Designing a minibinder against an Arthrobacter PepSY domain-containing protein

Target sequence: MPGSAAVDVDYSDDRQGWEVELISGGTEHEVLVLADGSEVLDQRDKGPADEEDRLAIESATVSLSEAIQTAQQAAAGDLEEASLEDEGDKPVWEVEIRAEGGGLTEVVIDAVSGEQIR

Starting binder sequence: SERYSEEEARRALEEAADDPEAIERFLERFARYLRSVAGDGVLMSWRVSSDSVELAVRYRGLPYTSSMPGPLSSKPKRIARALRRMEKLVLR

Co-folded model of the target and the binder:
């Protein structure tokens, strides 16, 4: 979607797809996407974006997809969730990777430098 | 059956955001909820202070931990997401 930034992706077993949160023009939207990414099943307006989310997007230079790629290089497994978070003075991507055994490994990526910080 | 609502948790945590003890009471209620759903195989723990939150769960050997530096007032959304991840782990 032009003019928008993805700030969260989460796989929903109940909805059998990816729940994606986007901020576009100061408004937050939720989009449900098929598991293979081929089709948008639903979209709704969630109202004005939180100031925290808006500020994080303004300062972040690393995209959701870049953060996921970095995290998957750092931890073996499948993506479970990724979210843009405000960690004091800087934005971070918090990426949850489902390990082969079934637990979650959390990788934290600096959303400005792109480097793993935890 | 009734499931954890991230949105309702976020709102409740926002009302408690300046008070570590209120956050801990919420986490205690959530831990009871997890035990009610998952049984004896789940262990949840936390450390809450004015400038950081640490959350952990272990379910039948499967771990999840999250560390969240920064002031409590900025944490409700992040905590609610972490609790949803814990629920997904035990319901999976």
């Amino acid at each position: 979607m032009p003019g928008s930034a993805a700030v969260d992706v989460d796989y929903s077993d109940d909805r059998q797809g990816w729940e994606v949160e986007l901020i576009s023009g100061g408004t937050e939207h939720e989009v449900l996407v098929l598991a293979d990414g081929s089709e948008v099943l639903d979209q709704r307006d969630k109202g004005p974006a939180d100031e925290e989310d808006r500020l994080a997007i303004e300062s972040a230079t690393v995209s959701l997809s870049e953060a996921i790629q970095t995290a998957q290089q750092a931890a073996a497994g499948d993506l479970e969730e990724a979210s843009l978070e405000d960690e004091g003075d800087k934005p971070v991507w918090e990426v949850e990777i489902r390990a082969e055994g079934g637990g979650l490994t959390e990788v934290v990526i600096d959303a400005v430098s792109g480097e793993q910080i935890r | 059956s009734e499931r954890y609502s991230e949105e309702e948790a976020r709102r409740a945590l926002e009302e408690a955001a300046d008070d570590p003890e209120a956050i801990e009471r919420f986490l205690e209620r959530f831990a009871r909820y997890l035990r009610s759903v998952a049984g004896d195989g789940v262990l949840m723990s936390w450390r809450v202070s004015s400038d950081s939150v640490e959350l952990a769960v272990r379910y039948r050997g499967l771990p999840y931990t999250s560390s969240m530096p920064g002031p409590l007032s900025s944490k409700p959304k992040r905590i609610a997401r972490a609790l949803r991840r814990m629920e997904k782990l035990v319901l999976r």

All structures and binding outcomes described here are computational predictions, not measurements.

Trial 1. Determine whether predicted binding rises after the binder substitutions S74R+R85F. Result: No, it falls sharply. In the starting binder, R85 on helix 3 forms salt bridges with target E81, E94, E96 and E106 and a hydrogen bond with target S83, while binder S74 only grazes target E52. The variant cannot be placed reliably on the target. Putting an uncharged, hydrophobic ring into this acidic cluster is the likelier cause, although the substitutions are not tested separately. The starting design remains the running best.

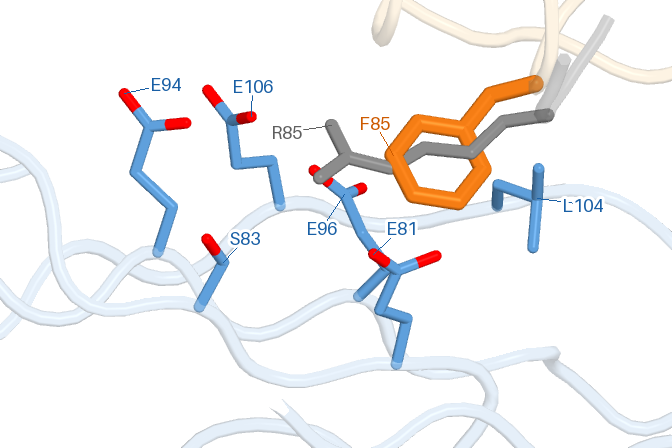
R85F is shown with target E81, S83, E94, E96 and E106, with the old side chain gray, the new one orange and the target's residues blue. Only one of the repeated predictions is pictured each time, with dashes for its possible hydrogen bonds; a bond that most other predictions lack is treated as absent in the text.

Trial 2. Which direction does predicted binding move with L89F? Result: Downward. L89, on binder helix 3, lightly brushes target G102 and G103. The larger phenylalanine rests against target G103 and L104, and binder Y64 gains a hydrogen bond and packing with target E96. These added contacts do not explain the decline, and leucine stays.

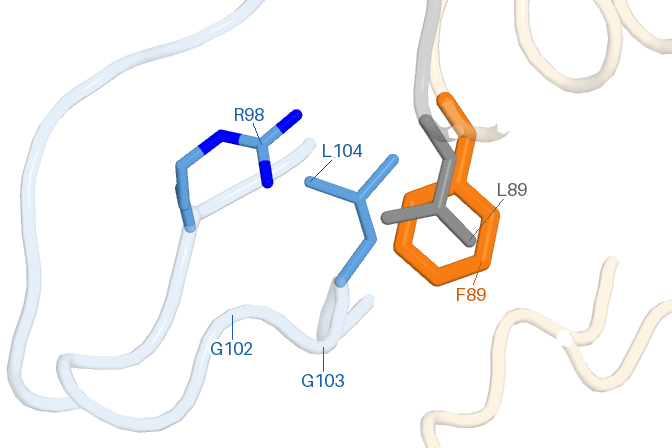
L89F is shown with target R98, G102, G103 and L104.

Trial 3. Would S66T tighten or loosen the modelled grip on the target? Result: Tighten it. At this position on binder strand 3, serine and threonine both hydrogen-bond to target E106, so that contact alone does not explain the gain. Threonine keeps the hydroxyl and adds a branch that favors strand geometry, which may steady this part of the interface. S66T joins the running best.

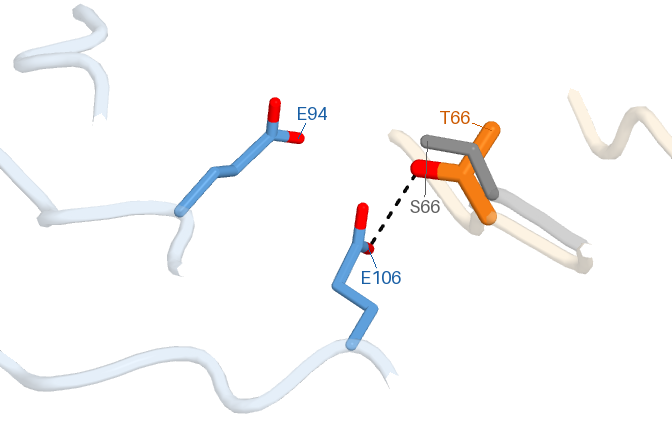
S66T is shown with target E94 and E106.

Trial 4. Would the binder be expected to bind better or worse after R78N? Result: Worse, apparently. R78, on binder helix 3, forms salt bridges with target E87 and E94, despite lying near the positive target R118. The short, neutral asparagine still lies against target E85 and hydrogen-bonds to target E94, but loses both bridges. A new bridge from binder R81 to target E21 seems insufficient to compensate, and R78 stays.

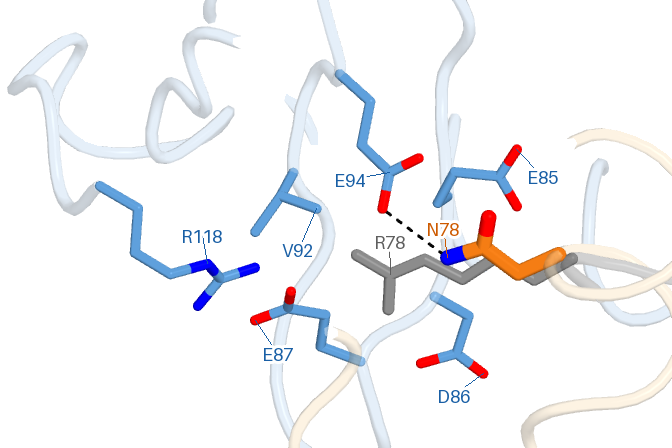
R78N is shown with target E85, E87, E94 and R118.

Trial 5. Does P69R+R78N reduce predicted binding to the target? Result: No, binding holds. Binder N78 again lacks the arginine's salt bridges, and binder R85 loses its links to target S83, E94 and E106. On binder strand 3, however, R69 adds a backbone hydrogen bond to target E87, and S67 gains hydrogen bonds to target E106 and R118. Since R78N alone is unfavorable, P69R appears to offset its cost. The pair is not carried forward.

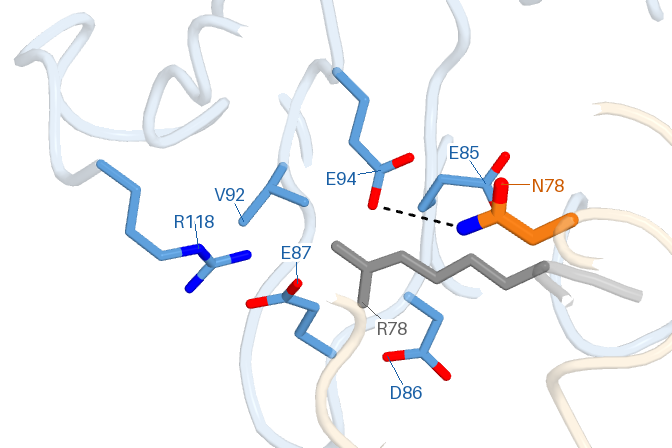
R78N is shown among target E85, E87, E94 and R118.

Trial 6. Should I expect P69G to boost binding? Result: No, expect little change. Glycine gives up the proline's packing against target E87 and R118 but makes a backbone hydrogen bond to that same glutamate, plausibly because it has the amide hydrogen that proline lacks. Binder strand 3 gains other contacts, while binder R85 loses those with target S83 and E106. Gains and losses may cancel, and the running best is unchanged.

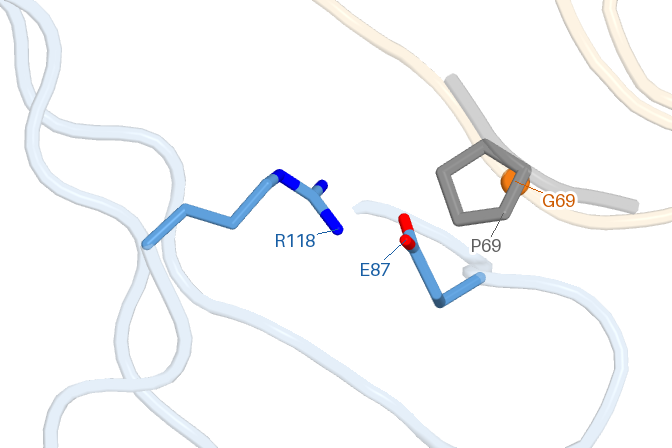
P69G is shown with target E87 and R118.

Trial 7. Determine whether predicted binding rises after F26I+R78N. Result: No, it falls steeply. Binder N78 makes the same contacts as in trial 4, and position 26, on binder helix 2, has no lasting contact with the target as either residue. The contacts therefore do not explain why this drop exceeds that of R78N alone. F26I may disturb the binder's internal packing. Neither substitution is kept.

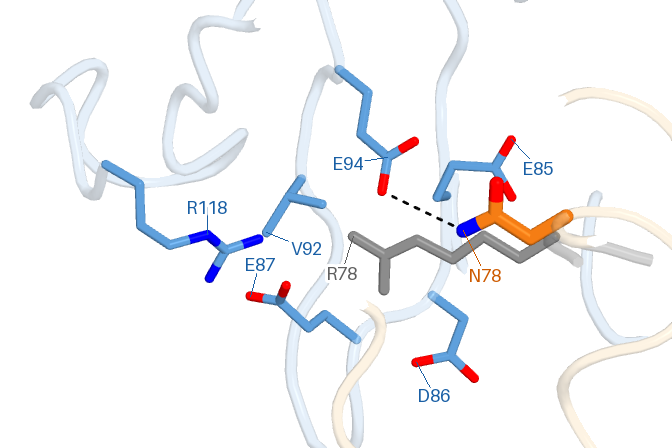
R78N is shown beside target E85, E87, E94 and R118.

Trial 8. Which direction does computed binding move with R10I? Result: Nowhere; it stays roughly flat. R10, on binder helix 1, forms a salt bridge with target D50, whereas isoleucine makes no persistent contact. The bridge seems to contribute little, as is common for charge pairs exposed to water. The running best keeps R10.

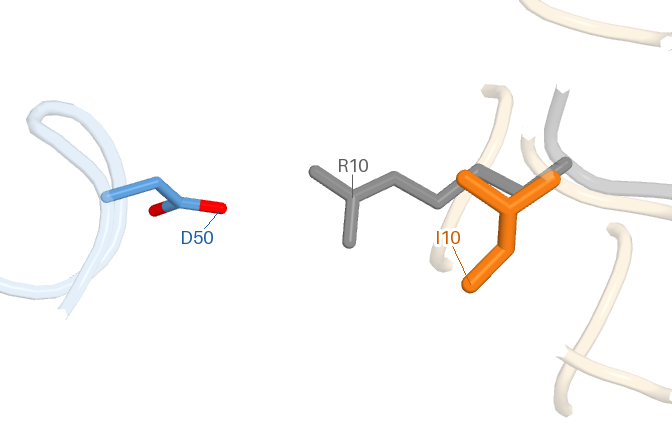
R10I is shown with target D50.

Trial 9. Would R10T+T66I tighten or loosen the predicted grip? Result: Loosen it, and greatly. Beforehand, binder R10 pairs with target D50 and binder T66 hydrogen-bonds to target E106; afterward, no dependable model of the complex emerges. Because position 10 tolerates losing its charge in trial 8, suspicion falls on T66I, which keeps the branch but removes the hydroxyl facing an acidic partner. That cause is not isolated, and both substitutions are dropped.

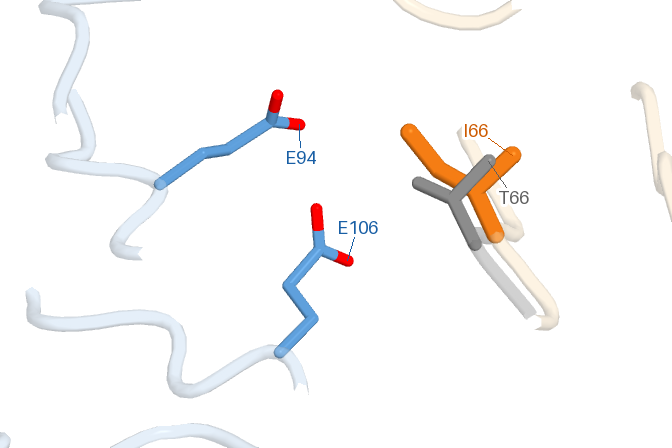
T66I is shown with target E94 and E106.

Trial 10. Would the binder be predicted to bind better or worse after R81V+K88Y+L89N+R92Q? Result: Much worse. On binder helix 3, R81 bridges to target D8 and E85, while K88 bridges to target D10 and E80 and hydrogen-bonds to the backbone of target Y11. Binder L89 and R92 make only glancing contacts in the running best. The variant's placement is uncertain. Stripping positive charge from a face that meets acidic residues probably hurts, but no single substitution can be blamed, and none is kept.

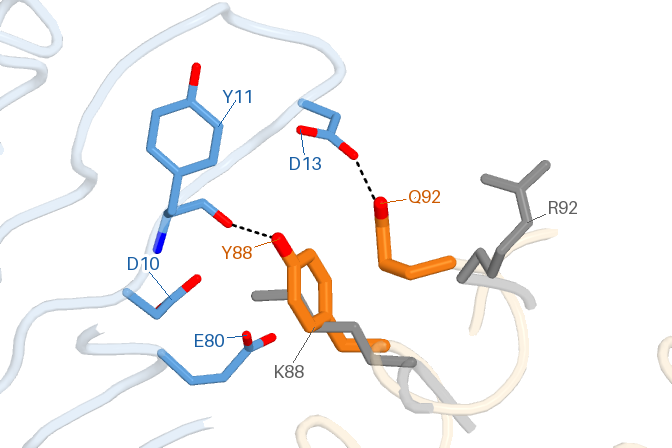
K88Y and R92Q are shown with target D10, Y11, D13 and E80.

Trial 11. Does R10H reduce modelled binding to the target? Result: No, binding holds. Like isoleucine, histidine loses the salt bridge to target D50 and finds no regular partner. Elsewhere, binder R81 gains a bridge to target E21. The helix 1 contact again looks dispensable, and the running best stands.

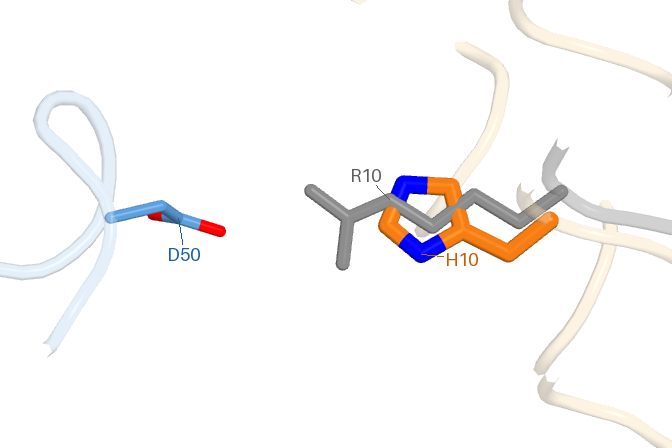
R10H is shown with target D50.

Trial 12. Should I expect V37I+K75L to boost binding? Result: No, expect about the same. Neither position 37 on binder helix 2 nor position 75 on helix 3 engages the target consistently, before or after, which may explain their tolerance. Binder R81 picks up a hydrogen bond to target S83 without evident benefit. The pair is not adopted.

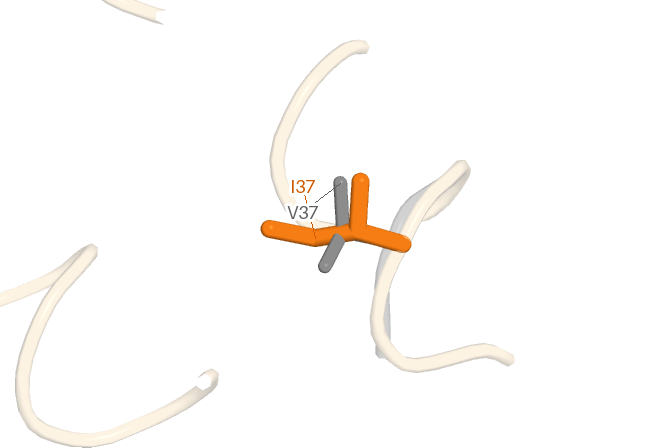
V37I is shown, with no target residue near enough to be drawn.

Trial 13. Determine whether predicted binding rises after L62I+R78I+R84M+R92E. Result: No, it falls a long way. In the running best, L62 lies against target G101 and G102, R78 bridges to target E87 and E94, R84 bridges to target D10 and E81, and R92 skims target D13. The variant has no trustworthy bound arrangement. Removing these arginines and adding a negative charge probably spoils the match to the acidic surface, though individual effects cannot be separated. All are discarded.

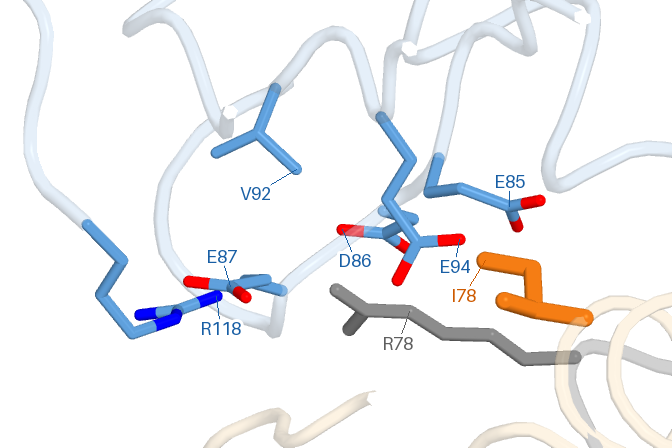
R78I is shown with target E85, E87, E94 and R118, with the variant overlaid on the earlier design's pose.

Trial 14. Which direction does predicted binding move with L62R+P69R? Result: Upward. Both positions lie on binder strand 3. R62 keeps the contact with target G102 but not G101, and R69 adds a backbone hydrogen bond to target E87, despite the like charge of target R118 nearby. Binder Y64, T66 and S67 gain contacts with target E96, E94 and R118, respectively, while binder R85 loses its bridge to target E106. A better-seated strand may explain the gain. Trial 5 suggests that P69R helps, but neither substitution is tested alone. Both enter the running best.

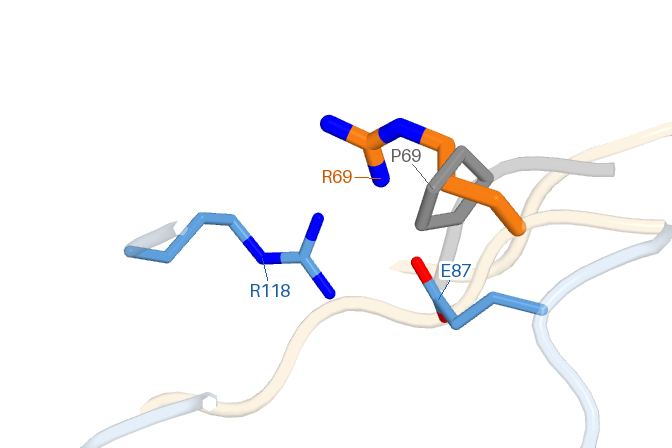
P69R is shown with target E87 and R118.

Trial 15. Would Y64H+R69H+R78A+R84E tighten or loosen the modelled grip? Result: Loosen it severely. Before the change, binder Y64 rests against target E96 and L104, and binder R69 against target E87. The new complex is too uncertain for its contacts to be read. Alanine cannot replace the bridges from binder R78 to target E87 and E94, and glutamate at binder position 84 would likely repel target D10 and E81. The histidines may also contribute, and the whole set is dropped.

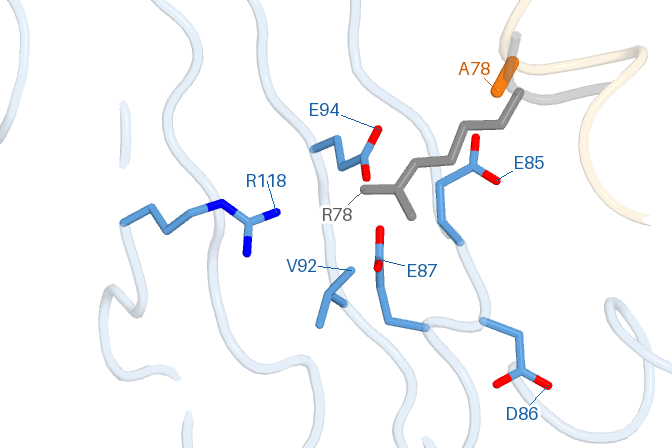
R78A is shown with target E85, E87, E94 and R118.

Trial 16. Would the binder be expected to bind better or worse after T65E+R69D+A82K+R85H? Result: Better. On binder helix 3, A82 has no stable target contact, but K82 forms salt bridges with target E94, E96 and E106. Binder H85 gives up the arginine's bridges, hydrogen-bonds to target E81 and fits against target E81, E96 and L104. Lysine thus seems to take over the acidic cluster. On binder strand 3, D69 turns a like-charge encounter with target R118 into a salt bridge, though it sits near the negative target E87, and position 65 remains marginal. Binder K77 gains a bridge to target E85, while binder R81 loses its bridge to target D8. The credit belongs to the set, which becomes the running best.

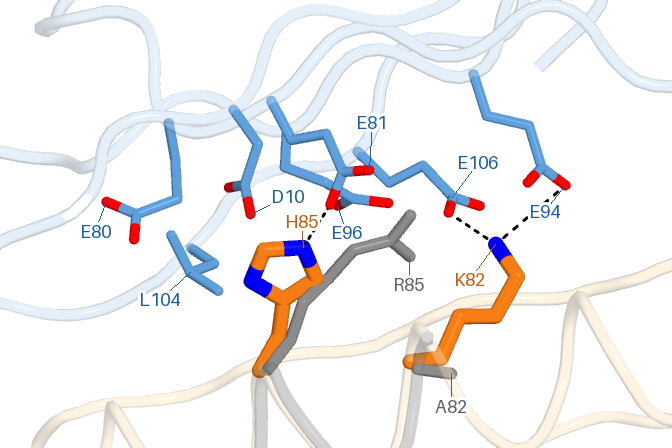
R85H and A82K are shown with target E81, E94, E96, L104 and E106.

Trial 17. Does K77R reduce predicted binding to the target? Result: No, binding holds. At this position on binder helix 3, both lysine and arginine bridge to target D53 and E85. Arginine adds a hydrogen bond to the backbone of target L84, but the shared positive charge appears to be enough. K77 stays.

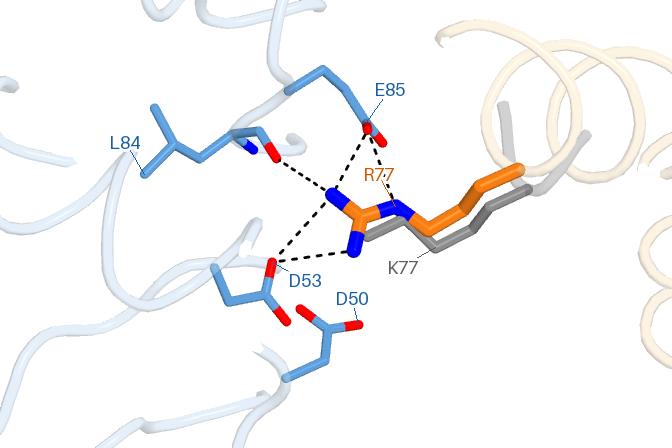
K77R is shown with target D50, D53, L84 and E85.

The best design overall comes from trial 16. It carries L62R+T65E+S66T+P69D+A82K+R85H relative to the starting binder and is predicted to bind far better, with a confidently modelled interface.

Final binder sequence: SERYSEEEARRALEEAADDPEAIERFLERFARYLRSVAGDGVLMSWRVSSDSVELAVRYRGRPYETSMDGPLSSKPKRIARKLRHMEKLVLR

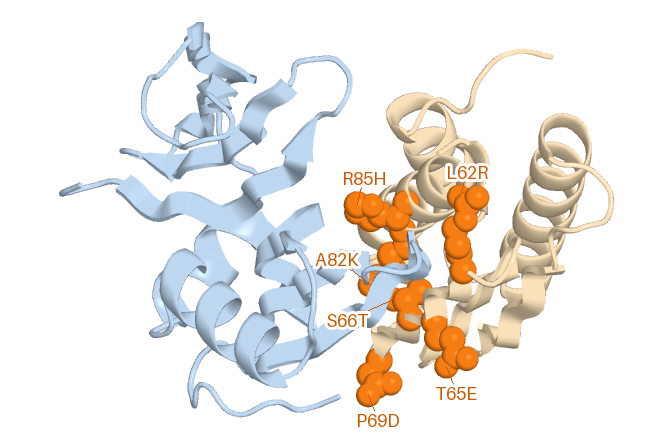
The whole final complex is shown with the target pale blue, the binder pale orange and the side chains that differ from the start as orange spheres.

Against this acidic target, the predictions favor a positively charged face on binder helix 3. They place lysine or arginine at 77 against target D53 and E85, R78 against target E87 and E94, R81 against target E81, E85 and E94, R84 against target D10 and E81, and K88 and the loop residue R92 against target E80. R78 has the most direct support, while evidence for the others comes mostly from contacts and combined substitutions. The target's E94, E96 and E106 cluster appears to want a positive partner, supplied by binder R85 or by K82 alongside H85.

On binder strand 3, the favored design has a backbone hydrogen bond from P63 to target L104, tyrosine at 64 against target E96 and L104, and a hydroxyl at 66, preferably threonine, facing target E106. Binder position 69 accepts varied side chains, with either charge appearing in an improved combination, and the salt bridge at binder position 10 seems optional.

The predictions argue against stripping or reversing the positive charges on the helix's contact face, and against phenylalanine at binder position 89. Less directly, they warn against phenylalanine at 85, isoleucine at 66, and isoleucine at 26, a binder position that may matter even without a lasting hold on the target.